Minibinder variants against ribose-5-phosphate isomerase B

The target is ribose-5-phosphate isomerase B, an enzyme that interconverts ribose 5-phosphate and ribulose 5-phosphate.

Target sequence: MRVYLGSDHAGFELKNHLVEWLKAAGHDPVDCGPHIYDAQDDYPPFCLRAAERTAADPDALGIVIGGSGNGEQIAANKVKGVRAALAWSEETAALGRQHNNANVVAVGGRMHTQDEATKFIETFLATPFSGDERHIRRIDMLSDYETTGDLPPIPAHHPQQ

The site on the target combines strand residues (Arg2, Tyr4 and Asp28 through Asp31), helix residues (Lys23, Arg49, Glu52, Arg53 and Ala56) and loop residues (Gly26, Gly27, His35 and Asp57). All structures and outcomes here are computed predictions, plausible but unconfirmed by experiment.

The starting design is a minibinder of 64 residues: SLSETIRAIIDTVQDTARELINAVKDGPGGKEIAKAIYDIKDFIVQILYDMLDEAKKQERKANQ

Backbone model:
Amino acid sequence: MRVYLGSDHAGFELKNHLVEWLKAAGHDPVDCGPHIYDAQDDYPPFCLRAAERTAADPDALGIVIGGSGNGEQIAANKVKGVRAALAWSEETAALGRQHNNANVVAVGGRMHTQDEATKFIETFLATPFSGDERHIRRIDMLSDYETTGDLPPIPAHHPQQ
Amino acid sequence: SLSETIRAIIDTVQDTARELINAVKDGPGGKEIAKAIYDIKDFIVQILYDMLDEAKKQERKANQ
Repeated sequence: MRVYLGSDHAGFELKNHLVEWLKAAGHDPVDCGPHIYDAQDDYPPFCLRAAERTAADPDALGIVIGGSGNGEQIAANKVKGVRAALAWSEETAALGRQHNNANVVAVGGRMHTQDEATKFIETFLATPFSGDERHIRRIDMLSDYETTGDLPPIPAHHPQQ
Repeated sequence: SLSETIRAIIDTVQDTARELINAVKDGPGGKEIAKAIYDIKDFIVQILYDMLDEAKKQERKANQ
């Protein structure tokens, strides 16, 4: 599968490890940078590129990596058509796919070992979206807001049991 | 548009490189040859994305 990656300096080593792991696993990684370590770099140029290229490629997924992954997740979610989920366990990686059809995963390179983060990525890439109607409805509300700027209506409250 | 053309070229380069890698990776010296193909593809694709980014910027200006 084609996989776009972006990071900052805090995610640099993990990104390079994941590029090699993805090649060995038979995937097609595209490294959106940085390609040179710079302790003072900023994540948005690399993570916005990774996210934008993922959104434009319907068969691809994206990976964004920083210290905690929070800023990279925020940046990726600025891109139309991106749903970026933060993964900090195999379960949260799977739920990003299963429940949210996330097309980008954010990982904190300072929060996990390379082996742990690699397992999160493996799980993310291997987990299909469930296709459940409730999740599709919620995703469609987000997509409609993103394209039109119109707020979804607040429905009548659900009946109490 | 120019950006759509550049994107199509990027997709072709990436798909062709993947097909070449899959054709050689299991043969004699296949890991080394596949790495070389990936590195060449990565270099070309980075140049093409820089061109794509500039084309999209110019197209946004033309539509203002």

From the binder's first helix, Gln14 and Asp15 meet target Arg2. Along its second helix, Tyr38 rests on target Lys23 and Pro29, Gln46 on target His35, and Tyr49 on target Tyr4 and Arg53, while the binder's Lys41, Asp53 and Lys56 form salt bridges. Every change is made to the binder, and each round is built on and compared with the best design so far.

Round 1 tries R7V/Q46S, which ranks far worse than the start. Binder Arg7 only grazes target Ala56, whereas binder Gln46 lies against target His35 and hydrogen-bonds to it. The variant has no reliable placement on the target. Serine may be too short to reach as glutamine does, though either change could be responsible.

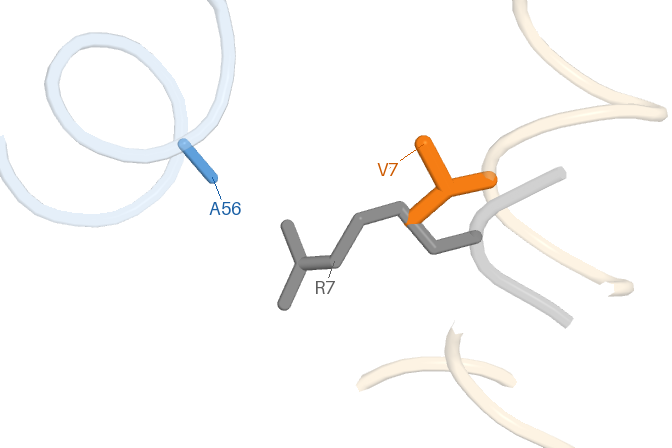
R7V beside target Ala56, with the old side chain in gray, the new one in orange and the target in blue. These views use one predicted model apiece and draw its polar contacts as dashes; the discussion ignores those that don't recur across predictions.

In round 2, Y49E/D53W is predicted to be very harmful. It removes the binder ring that lies on target Tyr4 and Arg53, along with the carboxylate that pairs with target Arg49 and Arg53. No convincing complex emerges, plausibly because neighboring anchors disappear together.

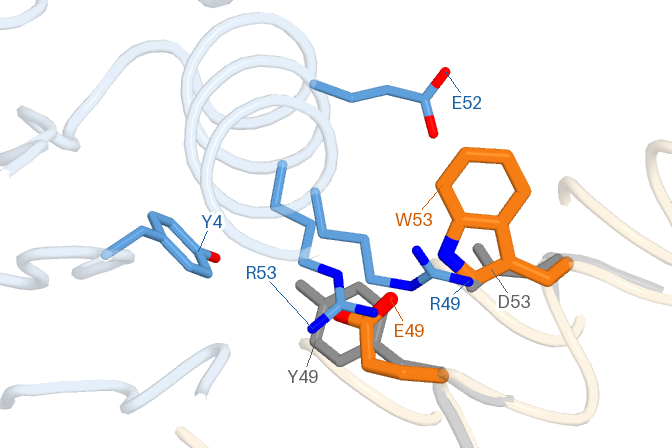
Y49E/D53W laid onto the earlier design's pose, with target Tyr4, Arg49, Glu52 and Arg53.

Round 3 makes Y49F alone and is predicted to boost binding greatly. Phenylalanine gives up the tyrosine's hydrogen bond to target Tyr4 but still sits against target Tyr4 and Arg53. The ring seems to be what matters, and a partly buried hydroxyl may cost more in lost hydration than its bond repays. Y49F is carried forward.

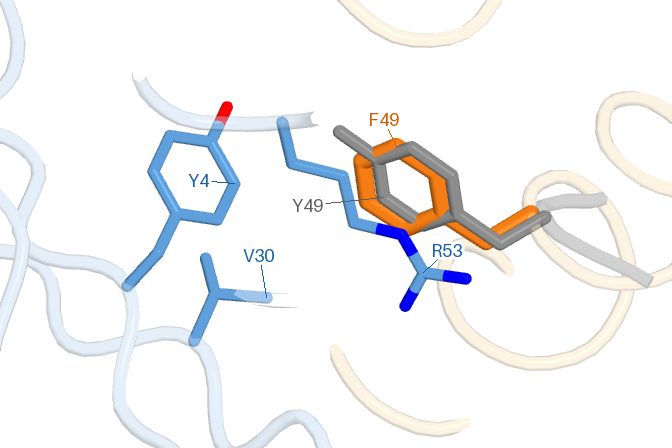
Y49F among target Tyr4, Val30 and Arg53.

Y38F/K41D, in round 4, underperforms badly in silico. Beforehand, binder Tyr38 rests on target Lys23 and Pro29, and binder Lys41 pairs with target Asp28. The variant sits differently, with its Phe38 against target Gly33, His35 and Phe46 and its Asp41 hydrogen-bonded to target His35. An acid facing target Asp28 may make the old arrangement unfavorable, although K41D is not tested alone.

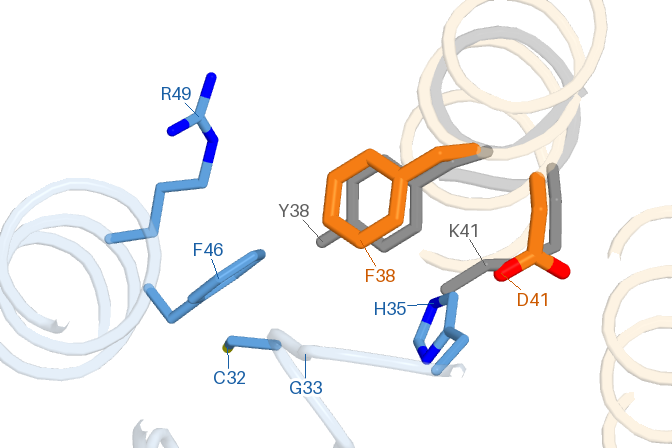
Y38F/K41D with the old binder laid onto the new pose, showing target Cys32, Gly33, His35, Phe46 and Arg49.

Round 5 tests Q46L/F49Y, and the pair ranks far worse. In the best design so far, binder Gln46 hydrogen-bonds to the backbone of target Asp31. A leucine side chain cannot do this and leans on target His35 instead. Binder Tyr49 regains its bond to target Tyr4, but this undoes round 3 and could explain the drop by itself.

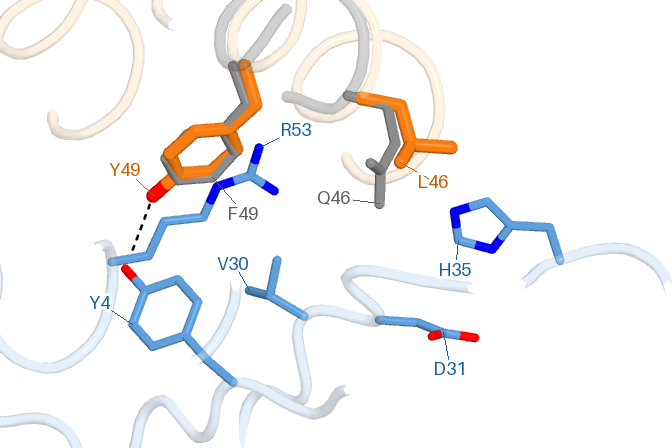
Q46L/F49Y with target Tyr4, Val30, Asp31, His35 and Arg53.

With Q46K/F49R, round 6 is predicted to diminish binding sharply. The binder loses the glutamine that bonds to target Asp31 and the ring that covers target Tyr4 and Arg53, and it cannot be placed with confidence. Added positive charge near the target's arginines is a possible cause.

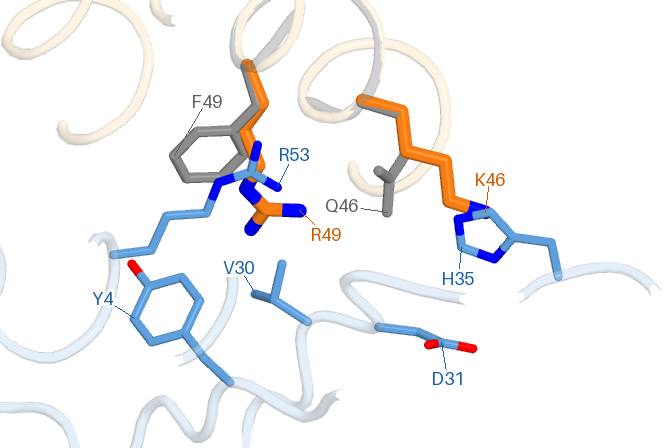
Q46K/F49R laid onto the earlier design's pose, with target Tyr4, Val30, Asp31, His35 and Arg53.

Round 7 brings Q14S/Y38F, which outperforms the best design so far in silico. Binder Gln14 presses on target Arg2 and hydrogen-bonds to it, while the serine only brushes target Arg2 and Asp28. Binder Phe38 stays on target Lys23 and Pro29, without the tyrosine's bond to the Pro29 backbone. Elsewhere, binder Asp11 gains a salt bridge to target Arg2, binder Arg18 no longer sits close to that like charge, and binder Phe49 reaches target Val30. These small adjustments may together improve the fit. Both changes are kept.

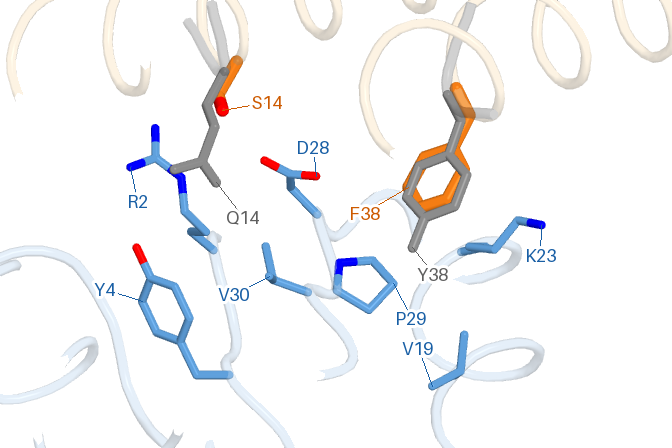
Q14S/Y38F with target Arg2, Tyr4, Val19, Lys23, Asp28, Pro29 and Val30.

The reversal S14Q in round 8 ranks worse. Glutamine recovers its close contact and hydrogen bond with target Arg2, yet binder Phe49 loses touch with target Val30. Serine therefore contributes in its own right, perhaps because a small residue here lets the second helix settle more closely.

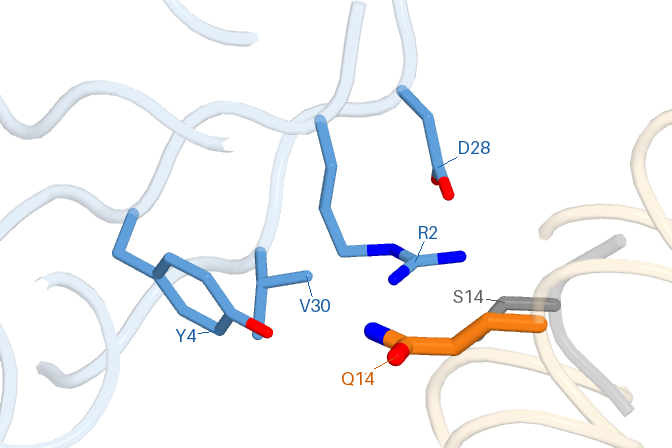
S14Q near target Arg2, Tyr4, Asp28 and Val30.

F38V, the change in round 9, is predicted to be very harmful. Binder Phe38 lies across target Lys23 and Pro29, and with valine there is no dependable pose. A short, branched side chain probably cannot span the proline ring and the nonpolar stem of the lysine.

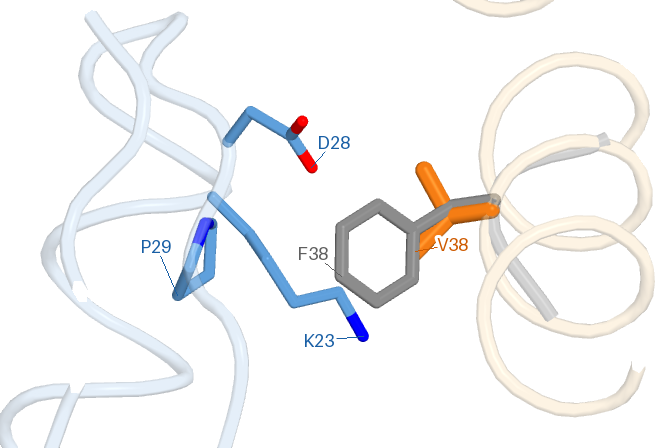
F38V laid onto the earlier design's pose, with target Lys23, Asp28 and Pro29.

Round 10 combines S14Q/Q46N and ranks far worse. The lightly engaged binder Ser14 and the Gln46 that bonds to target Asp31 are both replaced, leaving the binder's position uncertain. S14Q alone costs less, which suggests that asparagine, one methylene shorter than glutamine, adds to the damage by falling short of the target backbone.

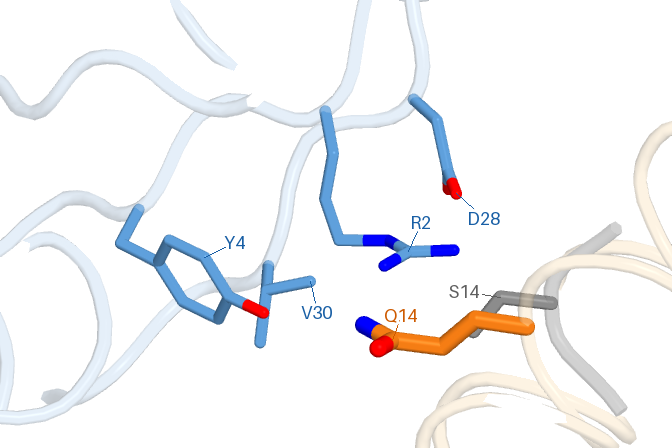
The S14Q change, with target Arg2, Tyr4, Asp28 and Val30.

In round 11, Q46E is predicted to diminish binding greatly. The hydrogen bond to the backbone of target Asp31 disappears, and glutamate only skims target His35. The two side chains are nearly the same shape, so chemistry is the likely reason: glutamate has no amide to donate a hydrogen bond, and it brings negative charge near a target aspartate.

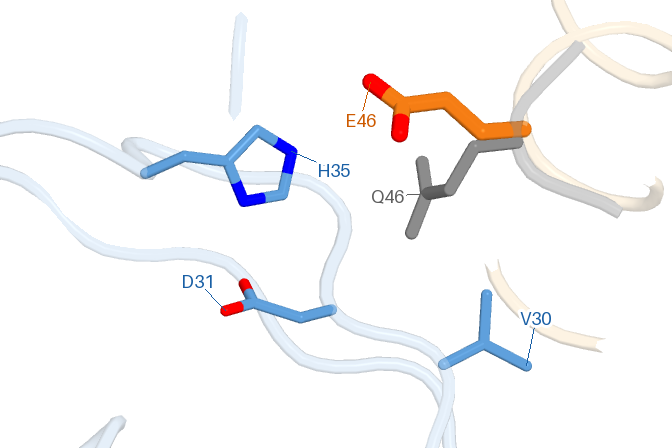
Q46E beside target Val30, Asp31 and His35.

Round 12 makes R7N, which is predicted to be harmless, ranking about the same. At this stage binder Arg7 hydrogen-bonds to target Tyr4 and pairs with target Asp57, but also lies near the positive target Arg2. Asparagine makes no lasting contact, and binder Asp15 loses its salt bridge to target Arg2. Lost attraction and relieved repulsion may roughly cancel. The change is not kept.

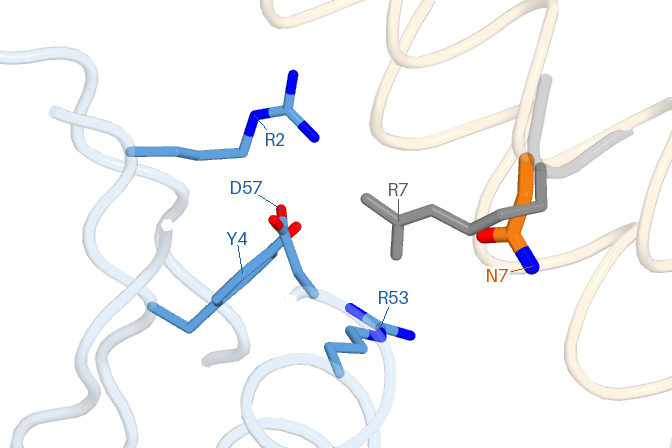
R7N with target Arg2, Tyr4, Arg53 and Asp57.

F38Y/Q58E underperforms in silico in round 13. Binder Tyr38 keeps the ring's contacts with target Lys23 and Pro29, and both it and binder Lys41 gain hydrogen bonds to the Pro29 backbone. Binder position 58 has no stable contact before or after. The contacts do not explain the decline, and either change may contribute.

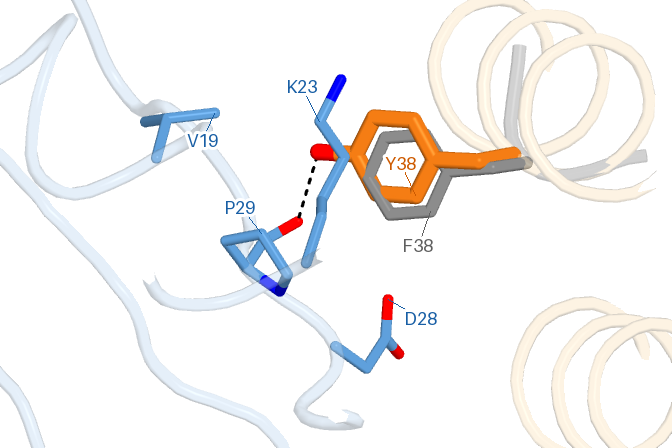
The F38Y change, with target Val19, Lys23, Asp28 and Pro29.

Round 14, D11G/F38V, ranks far worse. It removes the binder acid that pairs with target Arg2 and the ring on target Lys23 and Pro29, and no trustworthy pose results. F38V already does this alone, so little can be learned about the glycine.

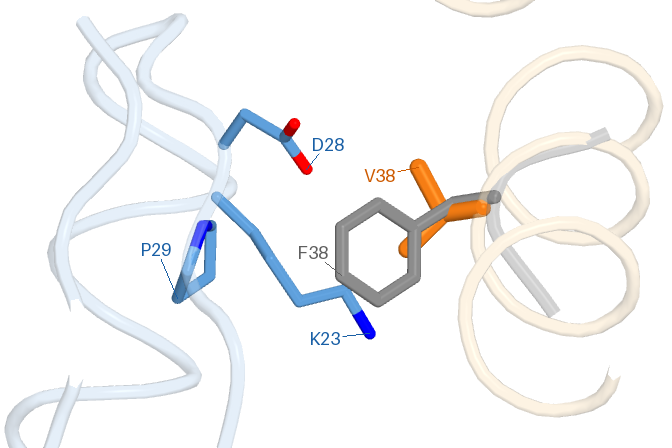
F38V in the variant laid onto the earlier design's pose, with target Lys23, Asp28 and Pro29.

For round 15 the changes are V45I/D53V, predicted to be very harmful. Binder Val45 has only a glancing contact with target Val30, while binder Asp53 bridges target Arg49 and Arg53 despite the nearby target Glu52. The variant finds no clear seat. Losing the salt bridges is the likelier cause, though crowding by isoleucine cannot be excluded.

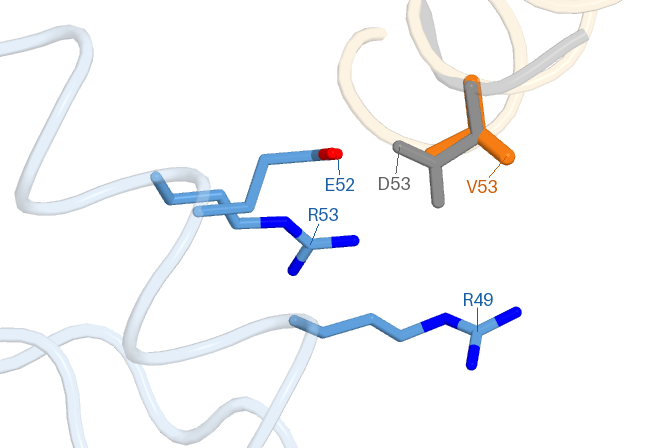
D53V in the variant laid onto the earlier design's pose, with target Arg49, Glu52 and Arg53.

Round 16 introduces R7Q/R18M and is predicted to boost binding. Binder position 7 gives up its bonds to target Tyr4 and Asp57, sheds its repulsion with target Arg2, and now just grazes target Ala56. Binder Arg18 hardly reaches target Met1, whereas methionine rests against target Asp28. Less positive charge around target Arg2 and the added packing could both help, and their shares cannot be separated. Both changes are kept.

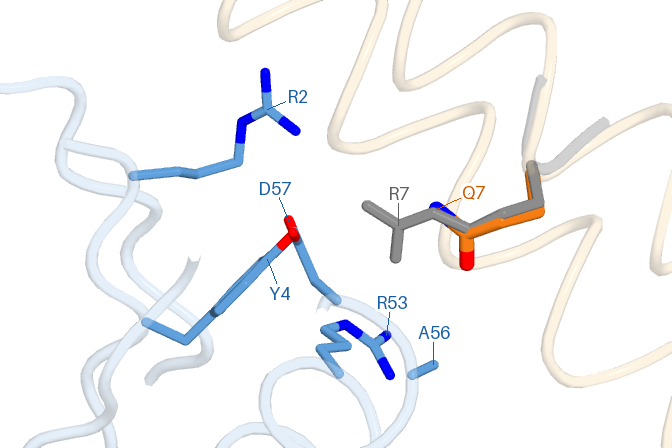
The R7Q change, with target Arg2, Tyr4, Arg53, Ala56 and Asp57.

The best design overall carries R7Q/Q14S/R18M/Y38F/Y49F. It ranks far better than the start, and its interface is predicted with confidence.

Final sequence: SLSETIQAIIDTVSDTAMELINAVKDGPGGKEIAKAIFDIKDFIVQILFDMLDEAKKQERKANQ

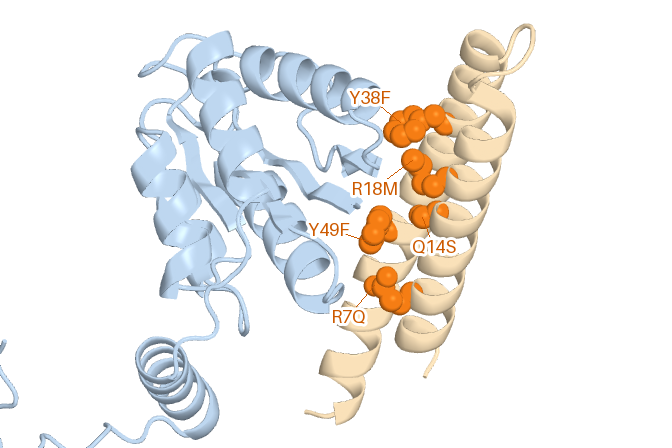
The whole final complex, with the target in pale blue, the binder in pale orange and the side chains that differ from the start as orange spheres.

Against this target, the predictions favor a second helix with aromatic anchors at binder positions 38 and 49. Phe38 covers target Lys23 and Pro29, and Phe49 covers target Tyr4, Val30 and Arg53. The preference for phenylalanine over tyrosine is strong at 49 and only suggested at 38. Between them, binder position 46 favors glutamine, apparently for its reach and its hydrogen bond to the backbone of target Asp31.

Complementary charges surround these contacts: binder Asp11 and Asp15 face target Arg2, binder Lys41 faces target Asp28, and binder Asp53 faces target Arg49 and Arg53, though none of them is tested alone. On the binder's first helix, the predictions favor a small serine at 14 and, taken as a pair, glutamine at 7 and methionine at 18 over arginines.

The clearest things to avoid in the binder are valine at 38, glutamate at 46 and tyrosine at 49. Variants with a charge at 49, an acid at 41 or no acid at 53 also rank poorly, each alongside another change. An extra hydrogen bond is not enough reason to choose a residue, since at binder positions 14 and 49 the side chain that forgoes one ranks better.